Mutating a minibinder against a Bacteroidota cyclic nucleotide-binding domain-containing protein

The starting design was an 88-residue helical minibinder that lay with its first and third helices against the target, a cyclic nucleotide-binding domain-containing protein from Bacteroidota.

Target sequence: MLEQVQYERFISLMPKDISISFKEAVKEKARFIVLKKGETLFDEHSKNNKAYYILKGSCVRYIITPSGDEKAIFFHTEDFLPIIGNVYVRSQNSSVSYLIKANENTEVLEIDLSIQEPIKTDTVYIQFAMQNALSFFSIQNQIQNHLIGLSKEDFSRWLMKEYSFIFQRFHSKDIASFMGVTPTWLSLLKRKLAKKQSP

Starting binder: MSRFFNILRGVFAAELADLVEDVAENFSSPEVQEAAEELMEAIEALIEALDDDDDDDDDDDDDDIIQALQELIQKLLQRLMEILKRER

Folding the sequences together gives this model.
């Protein structure tokens, strides 16, 4: 059962017209999770049908390569796509292993979609989740279109301008992985850009 | 570089398909049902195209098809959201 403060923080993020039964289910059954930097939110051993809301902090989505390397593919913060929906389990044929870790000390509300019928069937919540999905998909398309349409240097400059909070908040290794470049290449680019700005 | 973005696209497509199924199960309007079906068909086409992109010999043509499907999905998702707003 959530503490009143945790409940109020979460409900303030929801639409005003969300149902009373949704609110009651969240207060009774949602789980408040505190993660230290580097702790796992989701991995191959995690149960499916969960939604996660970042109330404070940030997370990184990783894939695990066949060699066991963790490659960052996306970022979440309390102010940037804070809803992490039902993480992949639809296809049994996927060869990709997924891992989500806290990037800093992070506070998350976990909602179990499989046993909380008032939550999964609430039409106001579904519309809210769909709006988050639209935002996610639109951002992915925007980034990909710039990646395809620009040189690596121009793409990097665009990304630093449009998504500067990523460069301020996340580790350079993960940013380089997300951009598809090496950390050395990214470091050299940053140095090159600083020289052009320095009169 | 496109390999990691195609993996990300596949992850998002699967998550979106799950939400579209929730819409179809919880909204009975024929207009919602039609829009959800069109969106699901586009998602399935994207997933199929991402599987075919494993062949490195056809990168540019596959990228164009995948990009067109991504843009179609964004348009159809926006349309579904507009319809859902009218029912709220």
């Amino acid at each position: 059962m959530l503490e009143q403060v945790q409940y109020e923080r979460f409900i303030s993020l929801m639409p005003k017209d969300i149902s009373i039964s949704f609110k009651e289910a969240v207060k009774e059954k949602a789980r408040f999770i505190v993660l230290k930097k580097g702790e796992t939110l989701f991995d191959e051993h995690s149960k499916n049908n969960k939604a996660y809301y970042i109330l404070k902090g940030s997370c990184v989505r990783y894939i695990i390569t066949p060699s066991g390397d963790e490659k960052a593919i996306f970022f979440h913060t309390e102010d940037f796509l804070p809803i992490i929906g039902n993480v992949y389990v639809r296809s049994q044929n996927s060869s990709v292993s997924y891992l989500i870790k806290a990037n800093e000390n992070t506070e998350v509300l976990e909602i179990d979609l499989s046993i909380q019928e008032p939550i999964k069937t609430d039409t106001v919540y579904i519309q809210f989740a769909m709006q988050n999905a639209l935002s996610f998909f639109s951002i992915q398309n925007q980034i990909q279109n710039h990646l395809i349409g620009l040189s690596k240097e121009d793409f990097s400059r665009w990304l630093m301008k449009e998504y500067s909070f990523i460069f301020q908040r996340f580790h350079s290794k993960d940013i380089a992985s997300f951009m598809g470049v090496t950390p050395t290449w990214l470091s050299l680019l940053k140095r090159k850009l600083a020289k052009k700005q320095s009169p | 570089m496109s390999r990691f973005f195609n993996i990300l696209r596949g992850v998002f497509a699967a998550e979106l398909a799950d939400l579209v199924e929730d819409v179809a199960e919880n909204f009975s309007s024929p207009e919602v049902q039609e829009a959800a079906e069109e969106l699901m068909e586009a998602i399935e086409a994207l997933i199929e195209a991402l599987d075919d992109d494993d062949d490195d010999d056809d990168d540019d043509d596959d990228d164009d098809i995948i990009q067109a499907l991504q843009e179609l999905i964004q348009k159809l998702l926006q349309r579904l959201m507009e319809i859902l707003k009218r029912e709220r």

Binder helix 1 ran from the target's strand residues Ile63, Ile73, Phe74 and Tyr98 along a helical face bearing Met130 and Phe137, which binder helix 3 also covered. All structures here were modeled, so every effect on binding is a prediction rather than a measurement.

The first mutant, p.Leu16Tyr with p.Phe27Trp and p.Leu77Ile, ranked far worse than the start. Binder Leu77 had rested against target Met130, Ala133 and Leu134, whereas isoleucine only grazed Leu134 and Phe137. Trp27 lost target Thr123, and Tyr16 reached target Leu134. The binder also sat differently, so these shifts may reflect that movement as much as any single side chain.

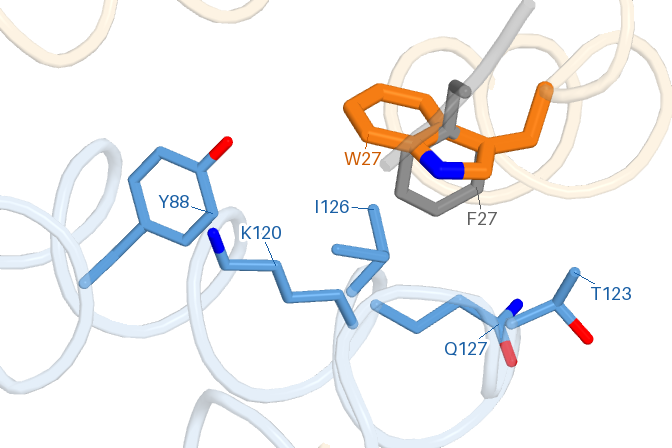
The p.Phe27Trp site near target Thr123 and Ile126, with the old side chain gray, the new one orange and target residues blue. The close-ups each come from a single predicted structure, whose polar contacts are dashed; the description keeps to bonds found in a majority of the models.

Computed binding went up with p.Val11Asp, p.Ala14Gln and p.Glu15Asn, and this mutant became the current lead. Asp11 kept valine's contact with target Tyr98 and added a hydrogen bond, plausibly because a carboxylate suits the tyrosine hydroxyl. Gln14 lost alanine's contact with target Tyr88, and Asn15 gave up a salt bridge to target Arg61, which was apparently dispensable.

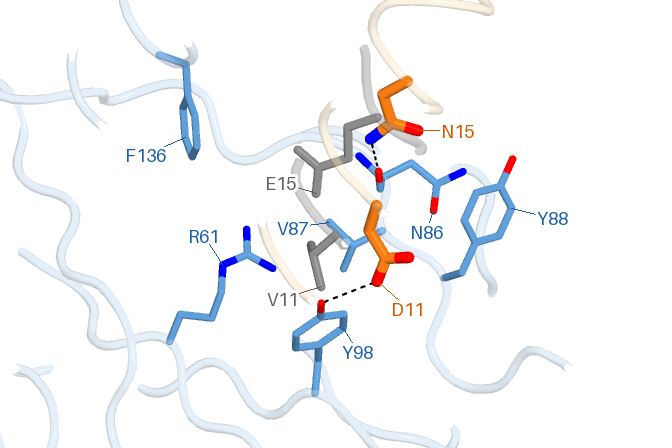
The p.Val11Asp and p.Glu15Asn sites with target Arg61, Tyr88 and Tyr98.

Together, p.Phe12Glu and p.Leu77Glu were predicted to impair binding severely. Glu12 formed a salt bridge with target Arg61, and Glu77 hydrogen-bonded to target Gln131. However, the first still lay against target Phe136 and Phe137, and the second against Met130 and Leu134. Burying charges on these greasy surfaces probably cost more than the new bonds repaid.

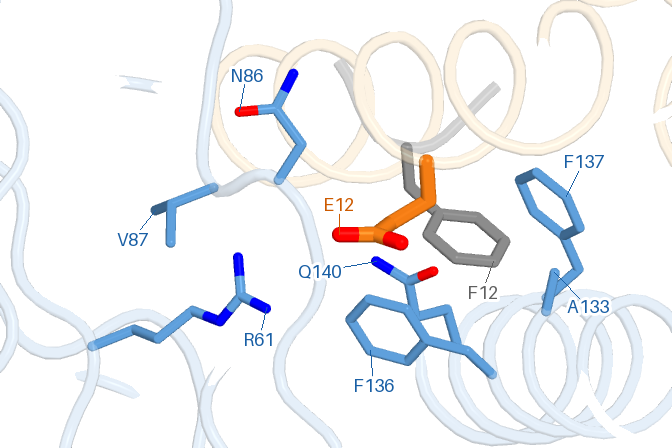
The p.Phe12Glu site with target Arg61, Phe136 and Phe137.

The mutant carrying p.Phe5His and p.Phe12Leu was superior by the score and took over as the current lead. Phe5 had touched target Phe74, Gln140 and Gln144. His5 nestled among Ile73, Gln144, Leu147 and Phe178 of the target, with backbone hydrogen bonds involving Gln140 and Phe178. A ring that can also hydrogen-bond seemed suited to this partly polar pocket. Leu12 kept a hydrocarbon against target Phe136 and Phe137.

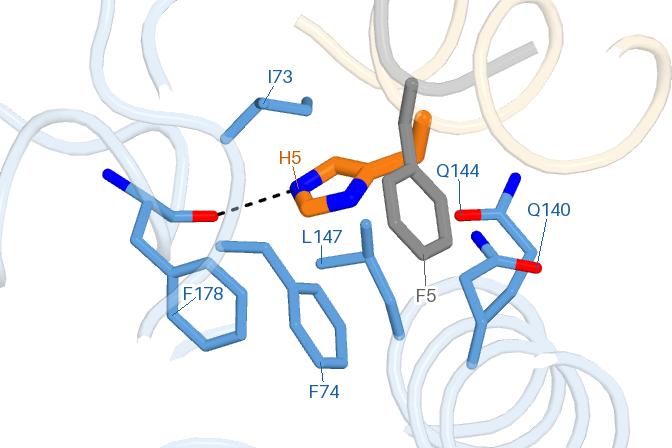
The p.Phe5His site with target Ile73, Gln140, Gln144, Leu147 and Phe178.

Combining p.Gly10Asn, p.Phe27Trp and p.Ile73Tyr sent computed binding sharply down. No reliable arrangement of the complex emerged, so the new contacts were unknown. Previously, the backbone of binder Gly10 had bonded to target Asn93, Phe27 had met target Thr121, Thr123 and Ile126, and binder Ile73 had touched target Phe137. Each replacement was larger, making crowding one possible cause.

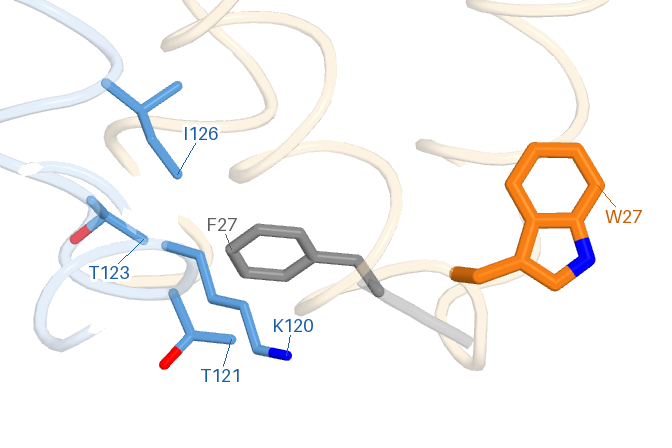
The p.Phe27Trp site, laid onto the earlier design's pose, with target Thr121, Thr123 and Ile126.

With p.Val23Leu and p.Leu77Phe, the ranking was essentially unchanged. Leu23 added target Ile126 to its Met130 contact, and Phe77 retained target Met130 and Leu134 while reaching Gln131, although binder Phe27 lost target Ile126. This patch seemed to accept larger hydrophobic groups without rewarding them.

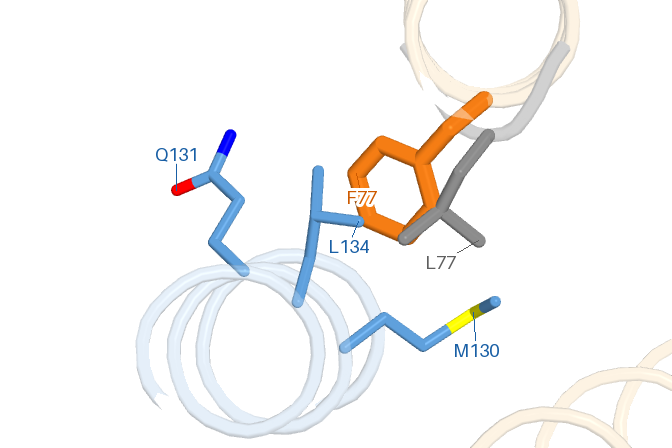
The p.Leu77Phe site with target Met130, Gln131 and Leu134.

The set p.Val20Leu, p.Gln67Ser and p.Gln70His ranked worse than the current lead. Binder positions 20 and 67 made only glancing contact before and after. The clearer change was at Gln70, whose hydrogen bonds to target Asn141 and Asn145 gave way to a histidine bond with Ser138. A flexible amide may match those asparagines better.

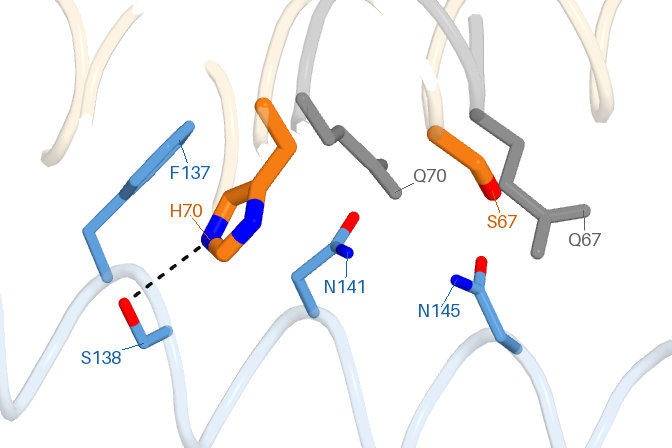
The p.Gln70His and p.Gln67Ser sites with target Ser138, Asn141 and Asn145.

Pairing p.Leu46Ile with p.Leu77Arg gave a mutant that was far inferior by the score and could not be placed dependably on the target. Leu46, in binder helix 2, had touched target Phe137, while Leu77 had covered target Met130 and Leu134. As with glutamate, charge at position 77 was a likely problem, though it was not isolated.

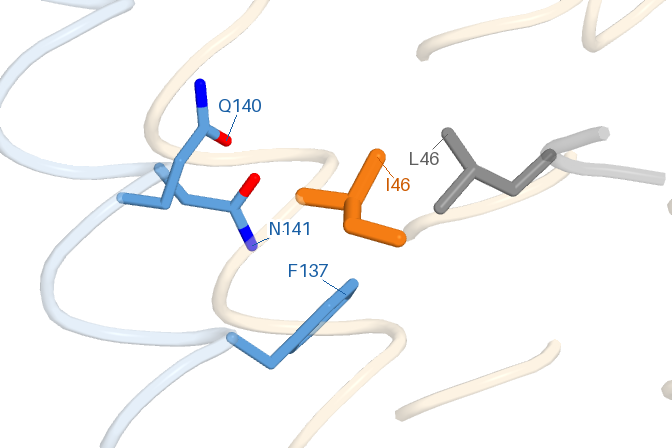
The p.Leu46Ile site, laid onto the earlier design's pose, with target Phe137, Gln140 and Asn141.

Computed binding held about level after p.Ser2Asn, p.Ile7Val and p.Gln14Met. Binder position 2 remained at the fringe. Val7 lost target Ser94 but kept Ile63 and Val96, perhaps the contacts that mattered. Met14 merely brushed the target loop at Gln92, where glutamine had sat more closely.

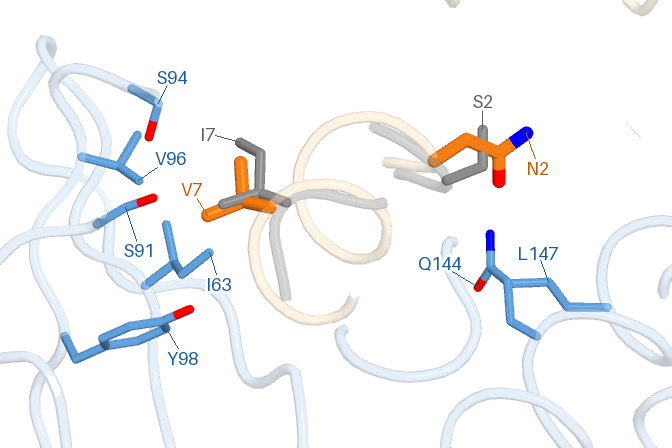
The p.Ile7Val and p.Ser2Asn sites with target Ile63, Val96, Gln144 and Leu147.

The mutations p.Phe4Leu and p.Leu16Ala were predicted to impair binding. Leu4 kept target Ile63 and Lys71 but no longer reached Thr65, and Ala16 lost leucine's hold on target Ala133 and Phe137. Both shrank a side chain, so reduced hydrophobic coverage was a reasonable explanation.

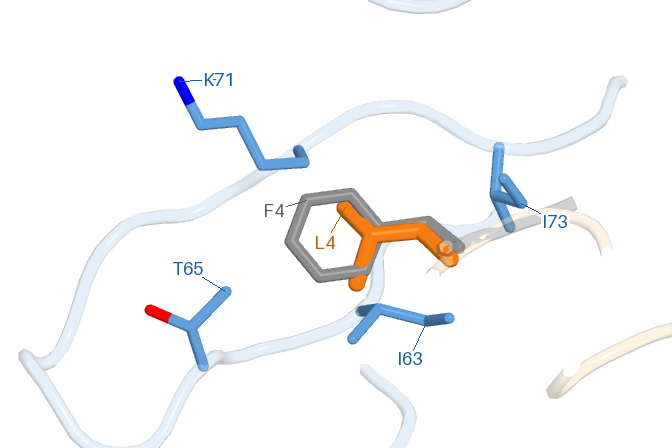
The p.Phe4Leu site with target Ile63, Thr65 and Lys71.

A mutant with p.Ile7Phe, p.Gln74Leu and p.Lys85Tyr was inferior by the score. Phe7 stayed on target Ile63 and Val96, trading Ser94 for Asn93. Leu74 touched target Leu134 as glutamine had, while Tyr85 loosened lysine's contact with target Gln127. Binder His5 and Asp11 also lost hydrogen bonds to target Gln140 and Asn93, respectively, but the contacts singled out no cause.

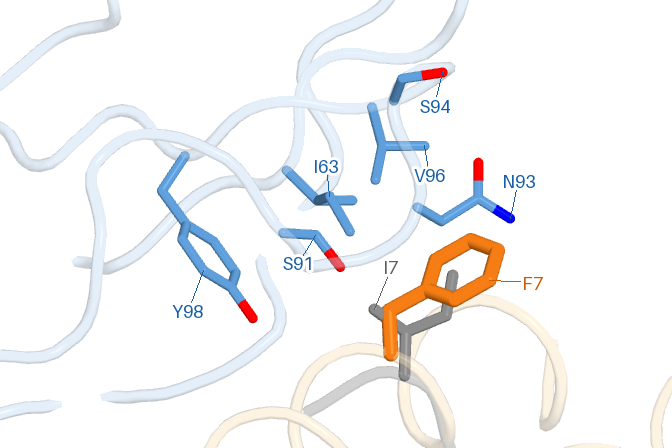
The p.Ile7Phe site with target Ile63, Asn93, Ser94 and Val96.

Computed binding went down steeply with p.Asn15Gln and p.Ile73Glu. Binder position 15 was marginal with either amide, but Glu73 put a carboxylate where isoleucine had met the ring of target Phe137, probably a poor exchange. Binder Asp11 also lost its hydrogen bonds to target Gln92 and Asn93.

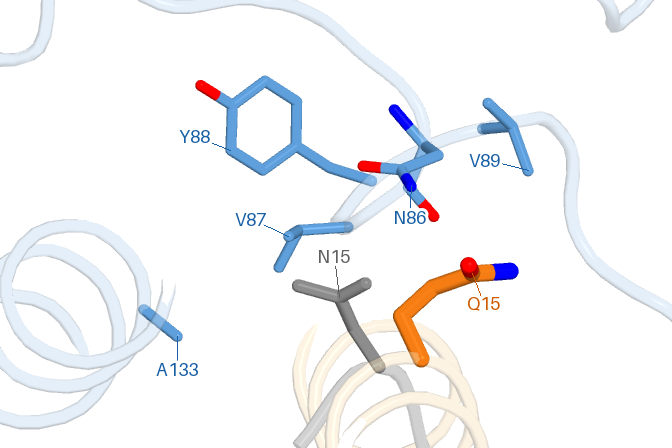
The p.Asn15Gln site with target Asn86, Val87, Val89 and Ala133.

Introducing p.Leu8Ala and p.Arg9Met left the ranking much as it was. Leu8 had touched target Ile73, Phe74, Tyr98, Phe136 and Gln140, of which alanine kept only Phe74. Met9 settled against target Gln140 and Asn141, which arginine had only skimmed. That may have offset the loss, but neither mutation was tested alone.

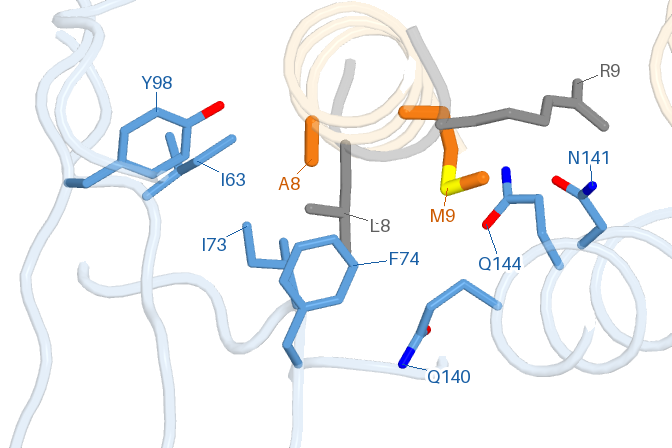
The p.Leu8Ala and p.Arg9Met sites with target Phe74, Tyr98, Gln140 and Asn141.

The combination of p.Leu16Ile, p.Val20Ala and p.Leu50Asn was predicted to improve binding and became the current lead. Ile16 kept target Phe137 but lost Ala133, Ala20 gave up a faint contact with target Met130, and binder position 50 had no lasting partner either way. Elsewhere, binder His5 gained a hydrogen bond to target Gln140 and Leu19 reached target Ala129. The mutated residues' own contacts did not explain the gain.

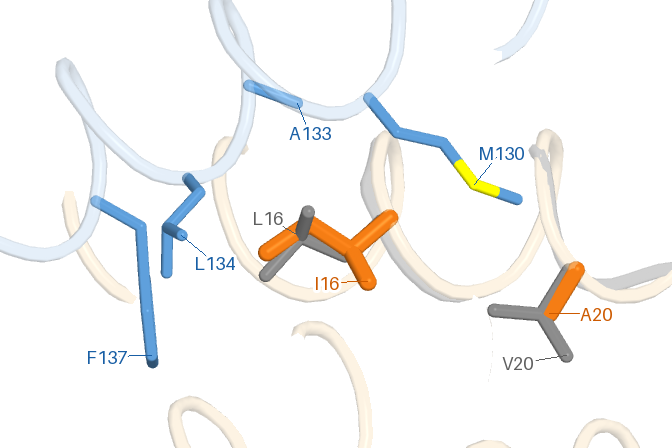
The p.Leu16Ile and p.Val20Ala sites with target Met130, Ala133 and Phe137.

Adding p.Phe4Tyr, p.Arg9Asn and p.Glu87Gln made little difference to computed binding. Tyr4 preserved the ring's contacts with target Ile63, Thr65 and Lys71. Asn9 hydrogen-bonded to target Gln140 and Asn141 in place of arginine's bond to Gln144, apparently an even trade. Binder position 87 stayed off the interface.

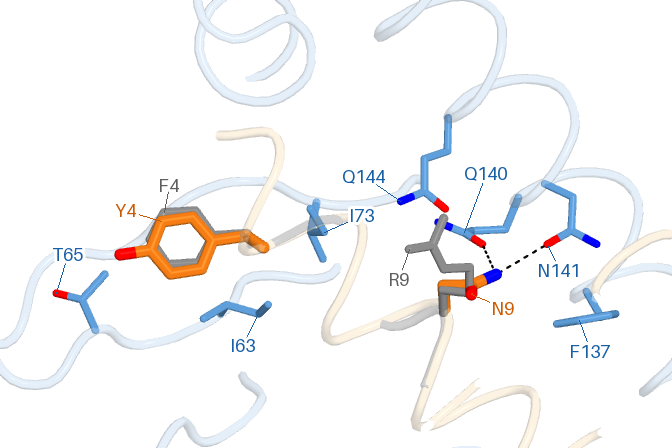
The p.Phe4Tyr and p.Arg9Asn sites with target Ile63, Thr65, Gln140, Asn141 and Gln144.

The mutant bearing p.Gln70Arg, p.Gln74Arg and p.Leu84Ala ranked far worse, and its position on the target was unresolved. Both binder glutamines had hydrogen-bonded to target Asn141, Gln70 also to Asn145, and Leu84 had covered target Met130. Long, charged arginines may have disrupted that amide network while alanine removed hydrophobic contact.

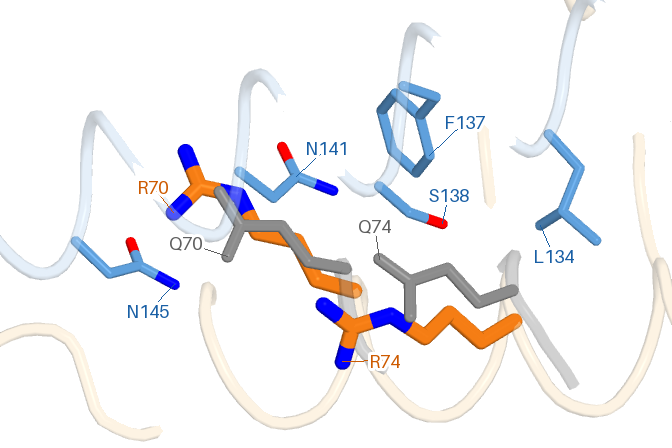
The p.Gln70Arg and p.Gln74Arg sites, laid onto the earlier design's pose, with target Ser138, Asn141 and Asn145.

The best design overall carried p.Phe5His, p.Val11Asp, p.Phe12Leu, p.Ala14Gln, p.Glu15Asn, p.Leu16Ile, p.Val20Ala and p.Leu50Asn. It ranked far better than the start, with a confidently predicted interface.

Final binder: MSRFHNILRGDLAQNIADLAEDVAENFSSPEVQEAAEELMEAIEALIEANDDDDDDDDDDDDDDIIQALQELIQKLLQRLMEILKRER

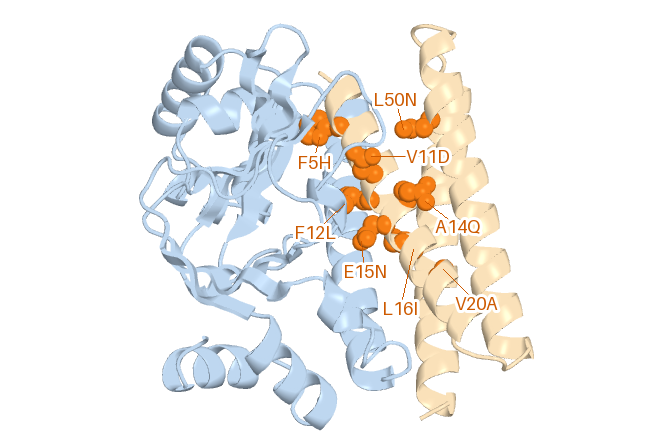
The final complex, with the target pale blue, the binder pale orange and side chains that differ from the start as orange spheres.

The predictions favored hydrophobic coverage of target Met130, Leu134, Phe136 and Phe137, supplied by binder Leu12, Ile16, Ile73, Leu77 and Leu84. At binder position 77, leucine or phenylalanine fitted, whereas isoleucine appeared only in a much poorer mutant. They also favored an aromatic ring at position 4 and a modest aliphatic side chain at position 7, both beside target Ile63.

Around that core, the models favored polar groups with matching partners: binder His5 by target Gln140 and Phe178, Asp11 by target Tyr98, and Gln70 and Gln74 by target Asn141. Binder positions 2, 9, 14 and 87 seemed tolerant. The predictions argued against charge at binder positions 12, 73 and 77, tryptophan at 27, alanine at 16 and replacing the glutamines at 70 and 74. Because mutations always came in groups, each of these preferences remains an inference.